The target is shikimate kinase from Chromobacterium, an enzyme of the pathway that supplies aromatic amino acids.

Target sequence: MIESVLLLVSGLPGSGKSTLARGMAEALAWPCLDKDDFLEALFDARGIGDAAWRRALSREADSRFLAALQAAPRAVACSWWRHPRGEGGSGTPIGGLARPGRLVLELHCRCPAELAAARFARRVRHPGHLDAQRDPGALSLQLRRAERLGPLGLGQCLILDASVQTDLSGALAWTRDALAAGALADPPRHP

Starting nanobody sequence: EVQLLESGGGEVQPGGSLRLSCAASGFTFSSVEMSWYRQAPGKQREWVSTILPDGLPVYAESVKGRFTISRDNAKNTLYLQMSSLRAEDTAVYYCATEVPPRGSRSGLATEYWGQGTLVTVKP

Predicted structure:
């Protein structure tokens, strides 16, 4: 029995994943839960600090974000997720996302690492993120490694890239088909 | 109504040069990224180059140093200057952009593609 549904939106920073997540959530009439919204609320409430402060708030934002996901029967969730095959501990933890009674789907925004890095360097967002202090070389290496890892693979996945039509109807049709198949994938066989 | 019209394709010898153009209309050209993609026979479409609104160019590794993307915001035109052309550059070249909706609830930008222009590098 499917008790909840989680549509994960994954991809590099600068890949357009937040925009996709908002469009999908609006069309599905589901909550859009974006880790950066939780983090920026903490920056506003507690102020901007150094890298250690940002890291501490990011960990608290992860906790609040994941709690909101657990409370929602259906949600679109967007973050830079910690990849199962990735190195290190950065990124939003994924350990509690897959659980009994939850259908997990993934929309993966595929983007060349070079383009994602250029977009990231040009974007303006909350100063609490400390984007101006990031080492561009370290970021580029991190993005190239993440690009090679690809989708998270926690559930059925649609990969979206520039060579594929990205309009909302195509992504919605896929999602609705996957929801229908997921509802049938565990049919009631017990009397 | 968004339109993208490529031109400048043709046949060229290895080591030669071509300049592609993409005339754009129906959106605020200066406010969006503009991109070139290509598709060789039997292959998936691949990203070639993007120029950001502020003029910063980004290139795929396979074309870096040989291709130059540029834009003329006054003429709403995107360019790709290709030099040192190789047989593997033979493809249909497309210009593309994403245009954010204005006042849309979705927030999802719409992709627009031109019809393509064929570049053939003779062996």

The site on the target comprises the helical residues T19, E26, E114, L115, A118, R119 and R122, the strand residue R110, and the loop residues P112 and S163 to D167. Numbering is sequential along each chain and follows no antibody scheme.

All structures and outcomes here are computed, and none has been confirmed by experiment. Each mutant is made from, and compared with, the best design up to that point, called the reference.

## Position 98

Modelled with the target, the mutant with E to A at position 98, in CDR3, is seemingly a far stronger binder, and it becomes the reference. The glutamate has no stable contact, whereas alanine rests against target V164 and Q165. The pose shifts, and framework Y37 now hydrogen-bonds to target S163 and the backbone of V164, while also packing against V164. Removing a long, charged side chain may let the nanobody settle onto this loop.

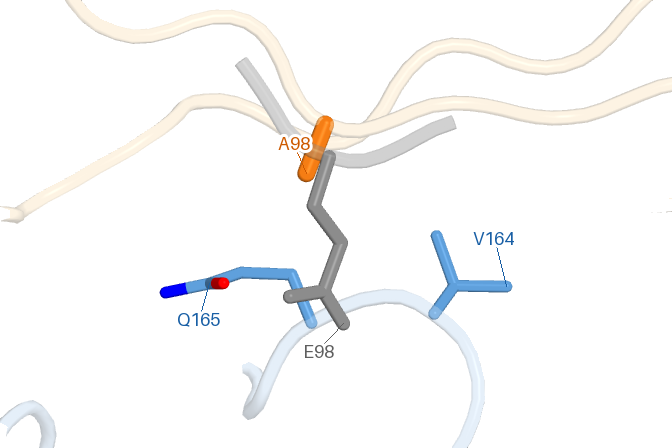
E to A at position 98, with the old side chain in gray, the new one in orange and target V164 and Q165 in blue. Dashes in these pictures mark polar contacts in a single prediction; the discussion ignores those that don't recur across predictions.

## Position 56

L to S at position 56, in CDR2, is predicted to be a neutral edit and is not kept. Binder positions 56 and 54 both stop packing against target R122, but binder P53 starts to, which may compensate.

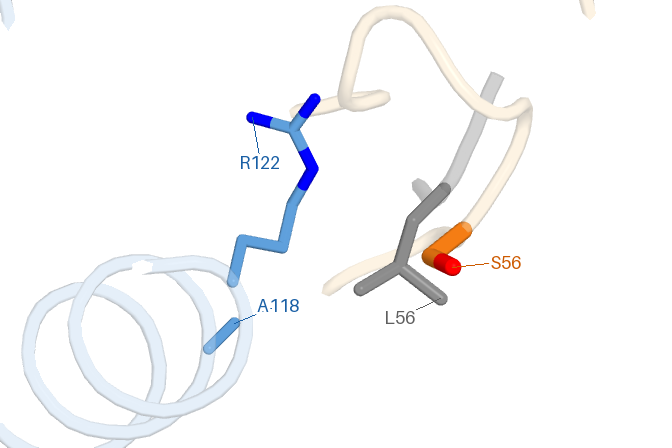
L to S at position 56, with target A118 and R122.

## Position 109

The mutant with A to H at position 109, in CDR3, is expected to bind about as strongly as the reference, which stands. Both side chains lie against target Q165, and the larger ring finds no new partner.

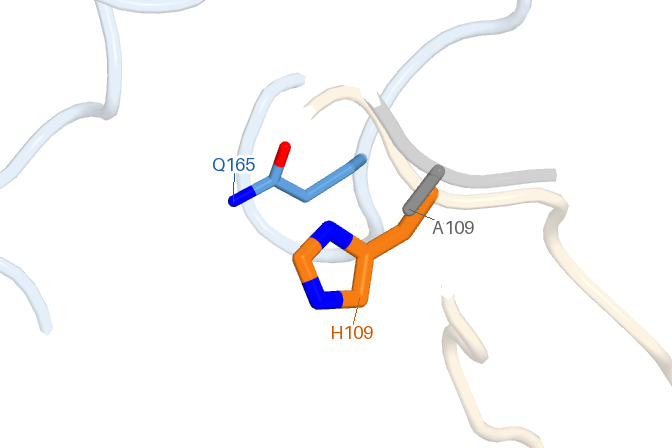
A to H at position 109, with target Q165.

## Positions 50, 56 and 111

With T to M at position 50, L to Q at position 56 and E to Y at position 111, the nanobody performs far worse in prediction, and the edits are dropped. The original residues contact target L115, R122 and V164, respectively. The mutant cannot be placed reliably on the target, and no single edit can be blamed.

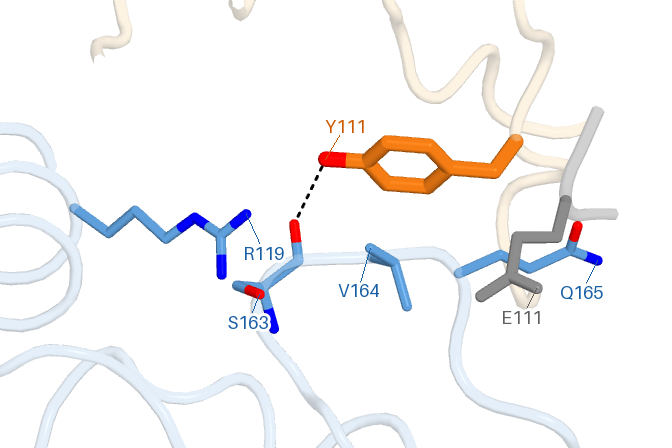
E to Y at position 111, with target R119, S163, V164 and Q165.

## Position 111

For E to P at position 111, in CDR3, predicted affinity improves, and this mutant becomes the reference. Glutamate packs against target V164, while proline only grazes V164 and Q165. Elsewhere, binder L108 gains a contact with target T19. Proline restricts the backbone, so the benefit may lie in the shape of CDR3.

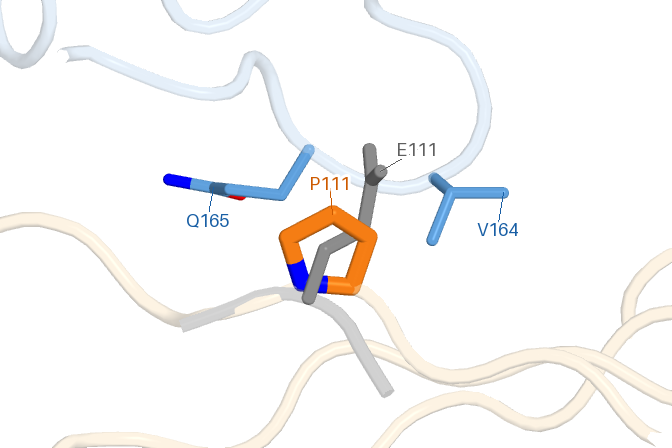
E to P at position 111, with target V164 and Q165.

## Position 33, tyrosine

The mutant with E to Y at position 33, in CDR1, appears a far weaker binder when modelled and is set aside. Glutamate lies along target R119 and forms a salt bridge with it. With tyrosine there is no dependable pose, plausibly because a bulky, neutral ring cannot replace that charge pair.

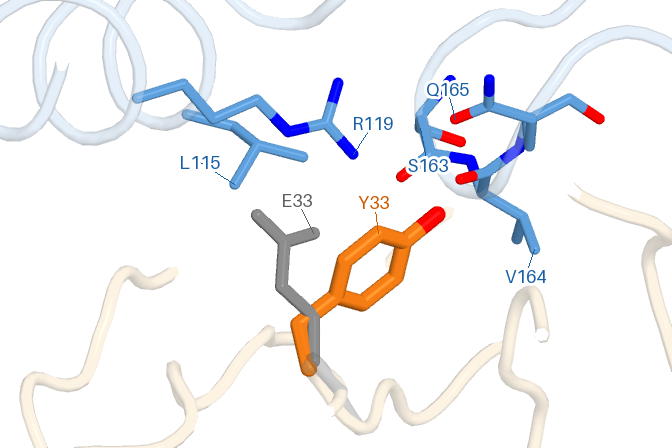
E to Y at position 33, laid onto the reference pose, with target L115, R119 and S163 to Q165.

## Position 33, aspartate

E to D at position 33 gives a worse predicted binder, so glutamate stays. Aspartate preserves the salt bridge to target R119 but loses the packing against it, suggesting that length matters as well as charge.

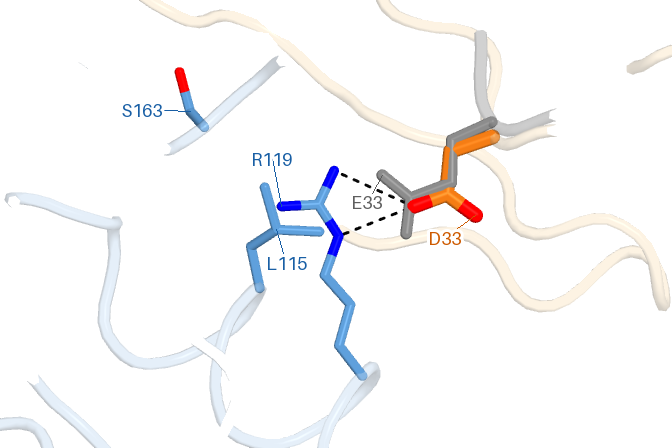
E to D at position 33, with target L115, R119 and S163.

## Position 52, aspartate

The mutant with L to D at position 52, in CDR2, is expected to bind much less strongly and is not kept. Leucine touches target A118 and R122. Aspartate loses A118 and forms a salt bridge to R122, while binder D54 loses its own. One bridge thus seems to replace another at the cost of a nonpolar contact. New packing by binder Y37 on target S163, and binder V58 on target A118, does not make up the difference.

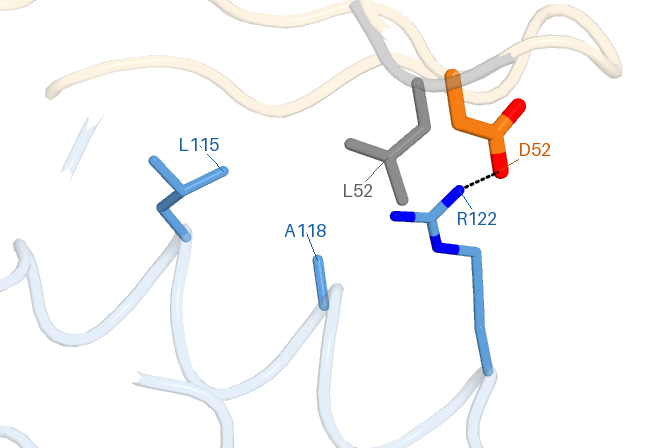
L to D at position 52, with target L115, A118 and R122.

## Position 106

With S to T at position 106, in CDR3, the modelled nanobody performs on a par with the reference, which is unchanged. Serine brushes target E26, and threonine brushes both E26 and T19, contacts apparently too light to matter.

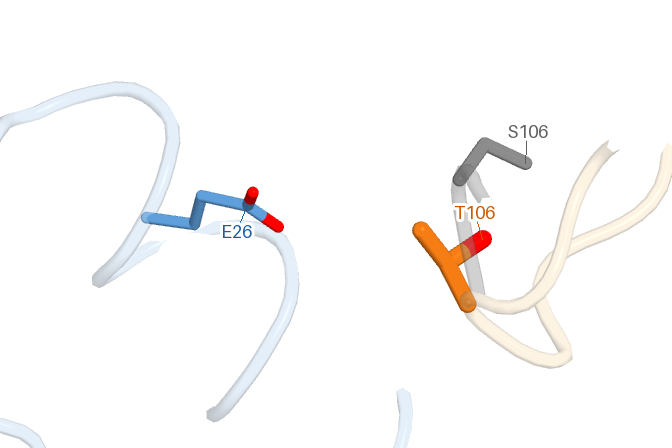
S to T at position 106, with target E26.

## Position 52, valine

For L to V at position 52, predicted affinity falls sharply, and leucine stays. Valine retains target R122 but loses A118. Binder P53 gains contact with R122, and binder A98 loses target Q165. Since valine is also nonpolar, the result points to reach: like aspartate, it fails to span both helix residues.

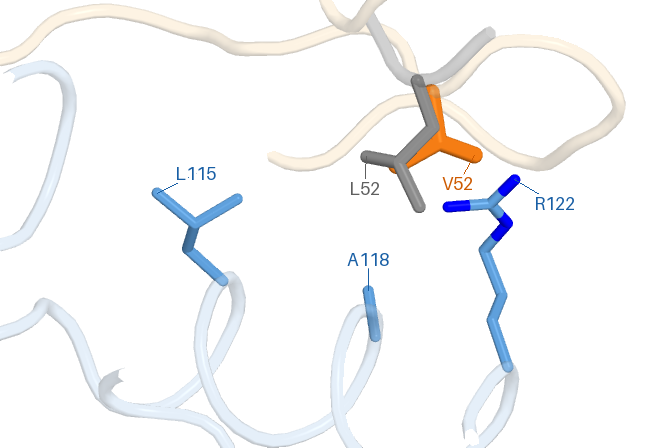
L to V at position 52, with target L115, A118 and R122.

## Positions 54, 108 and 111

The mutant combining D to W at position 54, L to V at position 108 and P to Y at position 111 is, as modelled, a far weaker binder and is discarded. In the reference, D54 forms a salt bridge with target R122, L108 rests on target T19 and L168, and P111 skims target V164 and Q165. The mutant has no trustworthy pose. Losing the charge pair may contribute, but the three effects cannot be separated.

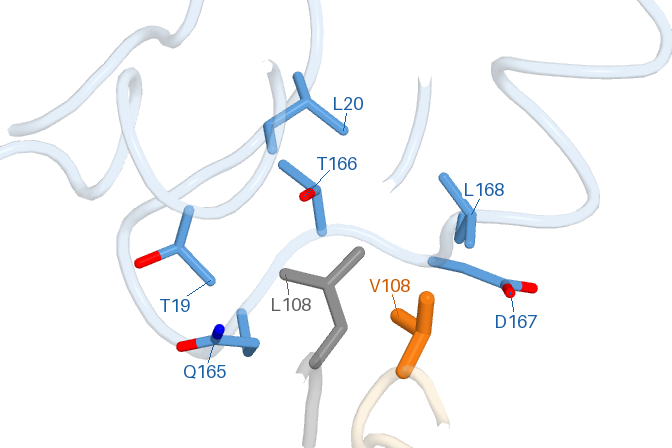
L to V at position 108, laid onto the reference pose, with target T19, L20 and Q165 to L168.

## Position 98, proline

A to P at position 98 is predicted to give a much worse binder, so alanine stays. Both residues pack against target V164 and Q165, and the contacts therefore do not explain the loss. Proline may strain the backbone at the base of CDR3.

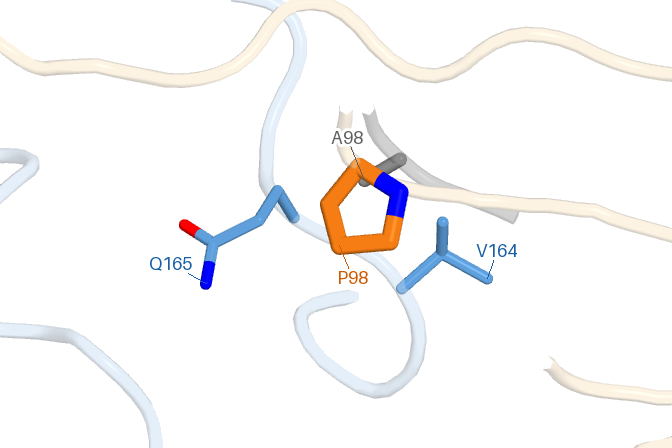
A to P at position 98, with target V164 and Q165.

## Positions 52, 56 and 101

The mutant with L to W at position 52, L to F at position 56 and P to Y at position 101 is expected to bind more strongly, and it becomes the reference. W52 adds target R119 to the A118 and R122 contacts of leucine, and F56 keeps the contact with R122. Y101 lightly touches target D167, where proline has no lasting partner.

Binder Y37, W47 and V58 gain packing on target S163, E114 and A118, respectively, while binder A98 loses target Q165. Aromatic faces pair well with arginine side chains, which may explain the gain, although the credit belongs to the three edits together.

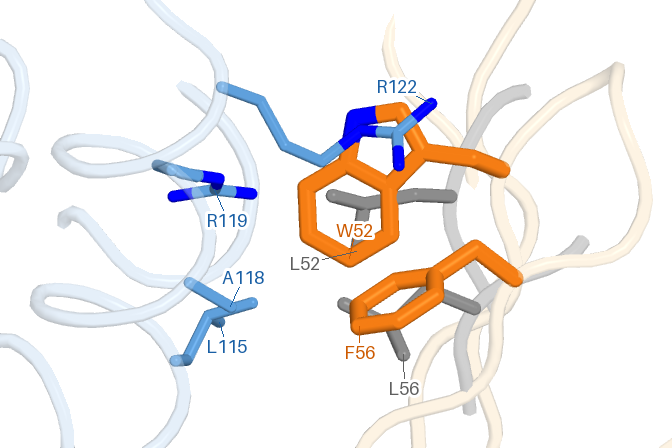
L to W at position 52 and L to F at position 56, with target L115, A118, R119 and R122.

## Positions 52, 56 and 108

With W to L at position 52, F to D at position 56 and L to I at position 108, the nanobody is predicted to perform worse than the reference, which stands. L52 gives up target R119, and D56 makes no stable contact despite the opposite charge of target R122. I108 keeps target T19 and adds L168. Binder W47 and V58 lose target E114 and A118, respectively. Thinner packing along the helix is a plausible cause, but no edit is isolated.

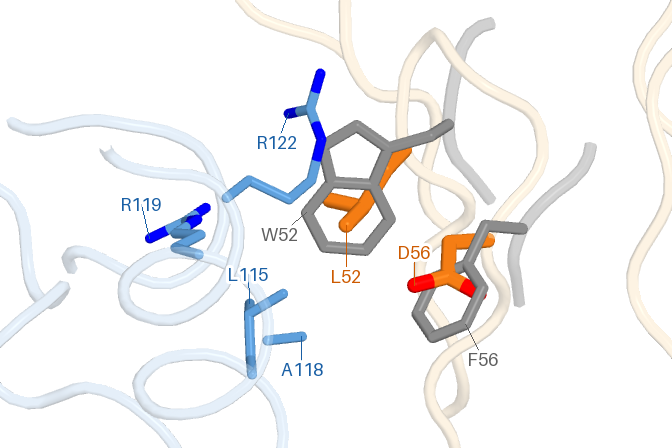
W to L at position 52 and F to D at position 56, with target L115, A118, R119 and R122.

## Position 107

For G to V at position 107, in CDR3, computed affinity is greatly diminished, and glycine stays. Glycine makes a backbone hydrogen bond to target Q165, whereas valine holds no contact. The pose shifts, and binder Y37 loses its hydrogen bond to the backbone of target V164. The loop may need a conformation or a close approach that a branched side chain prevents.

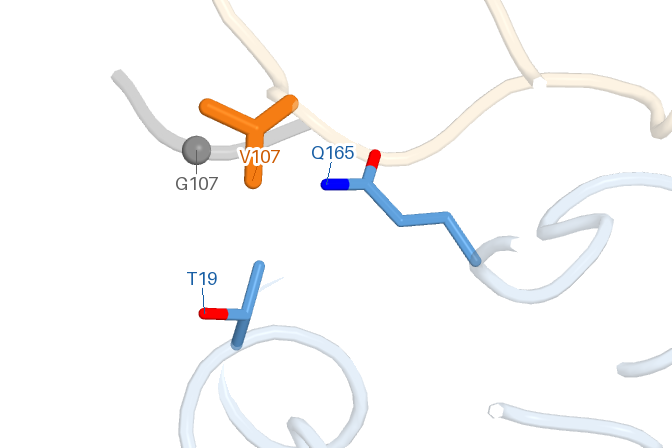
G to V at position 107, with target T19 and Q165.

## Position 105

Modelled in the complex, the mutant with R to S at position 105, in CDR3, is seemingly no different as a binder and is not carried forward. Arginine only grazes target E26, so serine presumably gives up little by losing that contact.

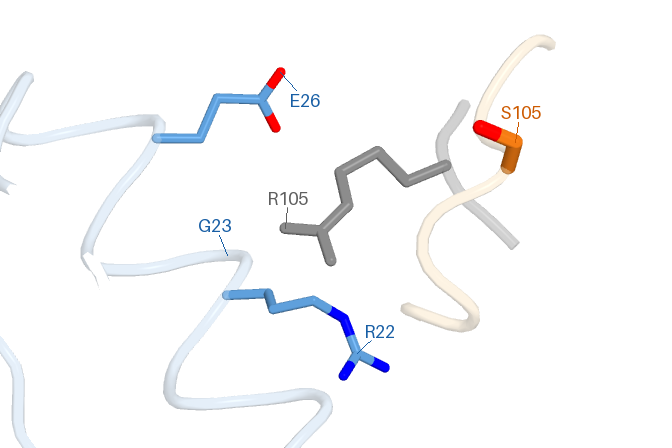
R to S at position 105, with target R22, G23 and E26.

## Position 58

V to W at position 58, in CDR2, yields a far worse predicted binder and is not kept. Valine sits against target E114 and A118, while the tryptophan mutant has no well-defined placement. The indole ring may be too large for the space beside the helix.

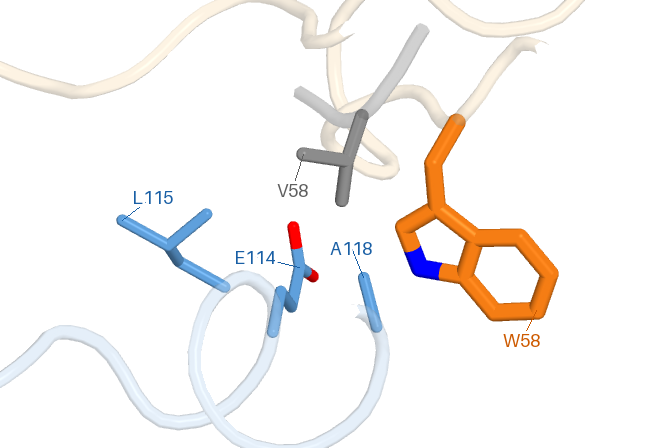
V to W at position 58, with target E114, L115 and A118.

## The resulting design and its interface

The best design overall carries L to W at position 52, L to F at position 56, E to A at position 98, P to Y at position 101 and E to P at position 111. It is predicted to bind far better than the starting nanobody, and its interface is modelled with confidence.

Final sequence: EVQLLESGGGEVQPGGSLRLSCAASGFTFSSVEMSWYRQAPGKQREWVSTIWPDGFPVYAESVKGRFTISRDNAKNTLYLQMSSLRAEDTAVYYCATAVPYRGSRSGLATPYWGQGTLVTVKP

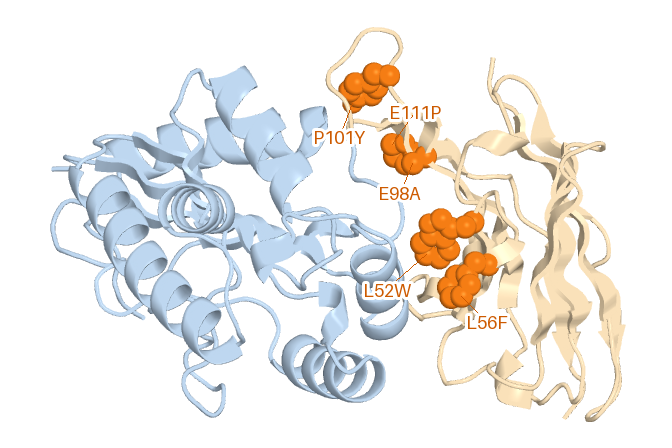
The final complex, with the target in pale blue, the binder in pale orange and the side chains that differ from the start as orange spheres.

Along the target helix bearing R119 and R122, the predictions favor a combination of charge pairing and broad packing. Binder E33 and D54 supply the respective salt bridges, with glutamate preferred to aspartate or tyrosine at position 33. Position 52 calls for a large nonpolar side chain that reaches target A118, and W52 with F56 features in the best combination. Binder W47, T50 and V58 cover the adjoining surface around target E114 and L115, where tryptophan at position 58 is disfavored.

At the target loop from S163 to D167, the predictions favor a close fit, with a small alanine at binder position 98, glycine at 107, proline at 111 and hydrogen bonds from Y37. Binder positions 105, 106 and 109 tolerate the edits tried, as does position 56 when changed alone to serine. The main things to avoid are losing the acid at 33, shortening the side chain at 52, adding bulk at 58 or 107, and placing glutamate or proline at 98.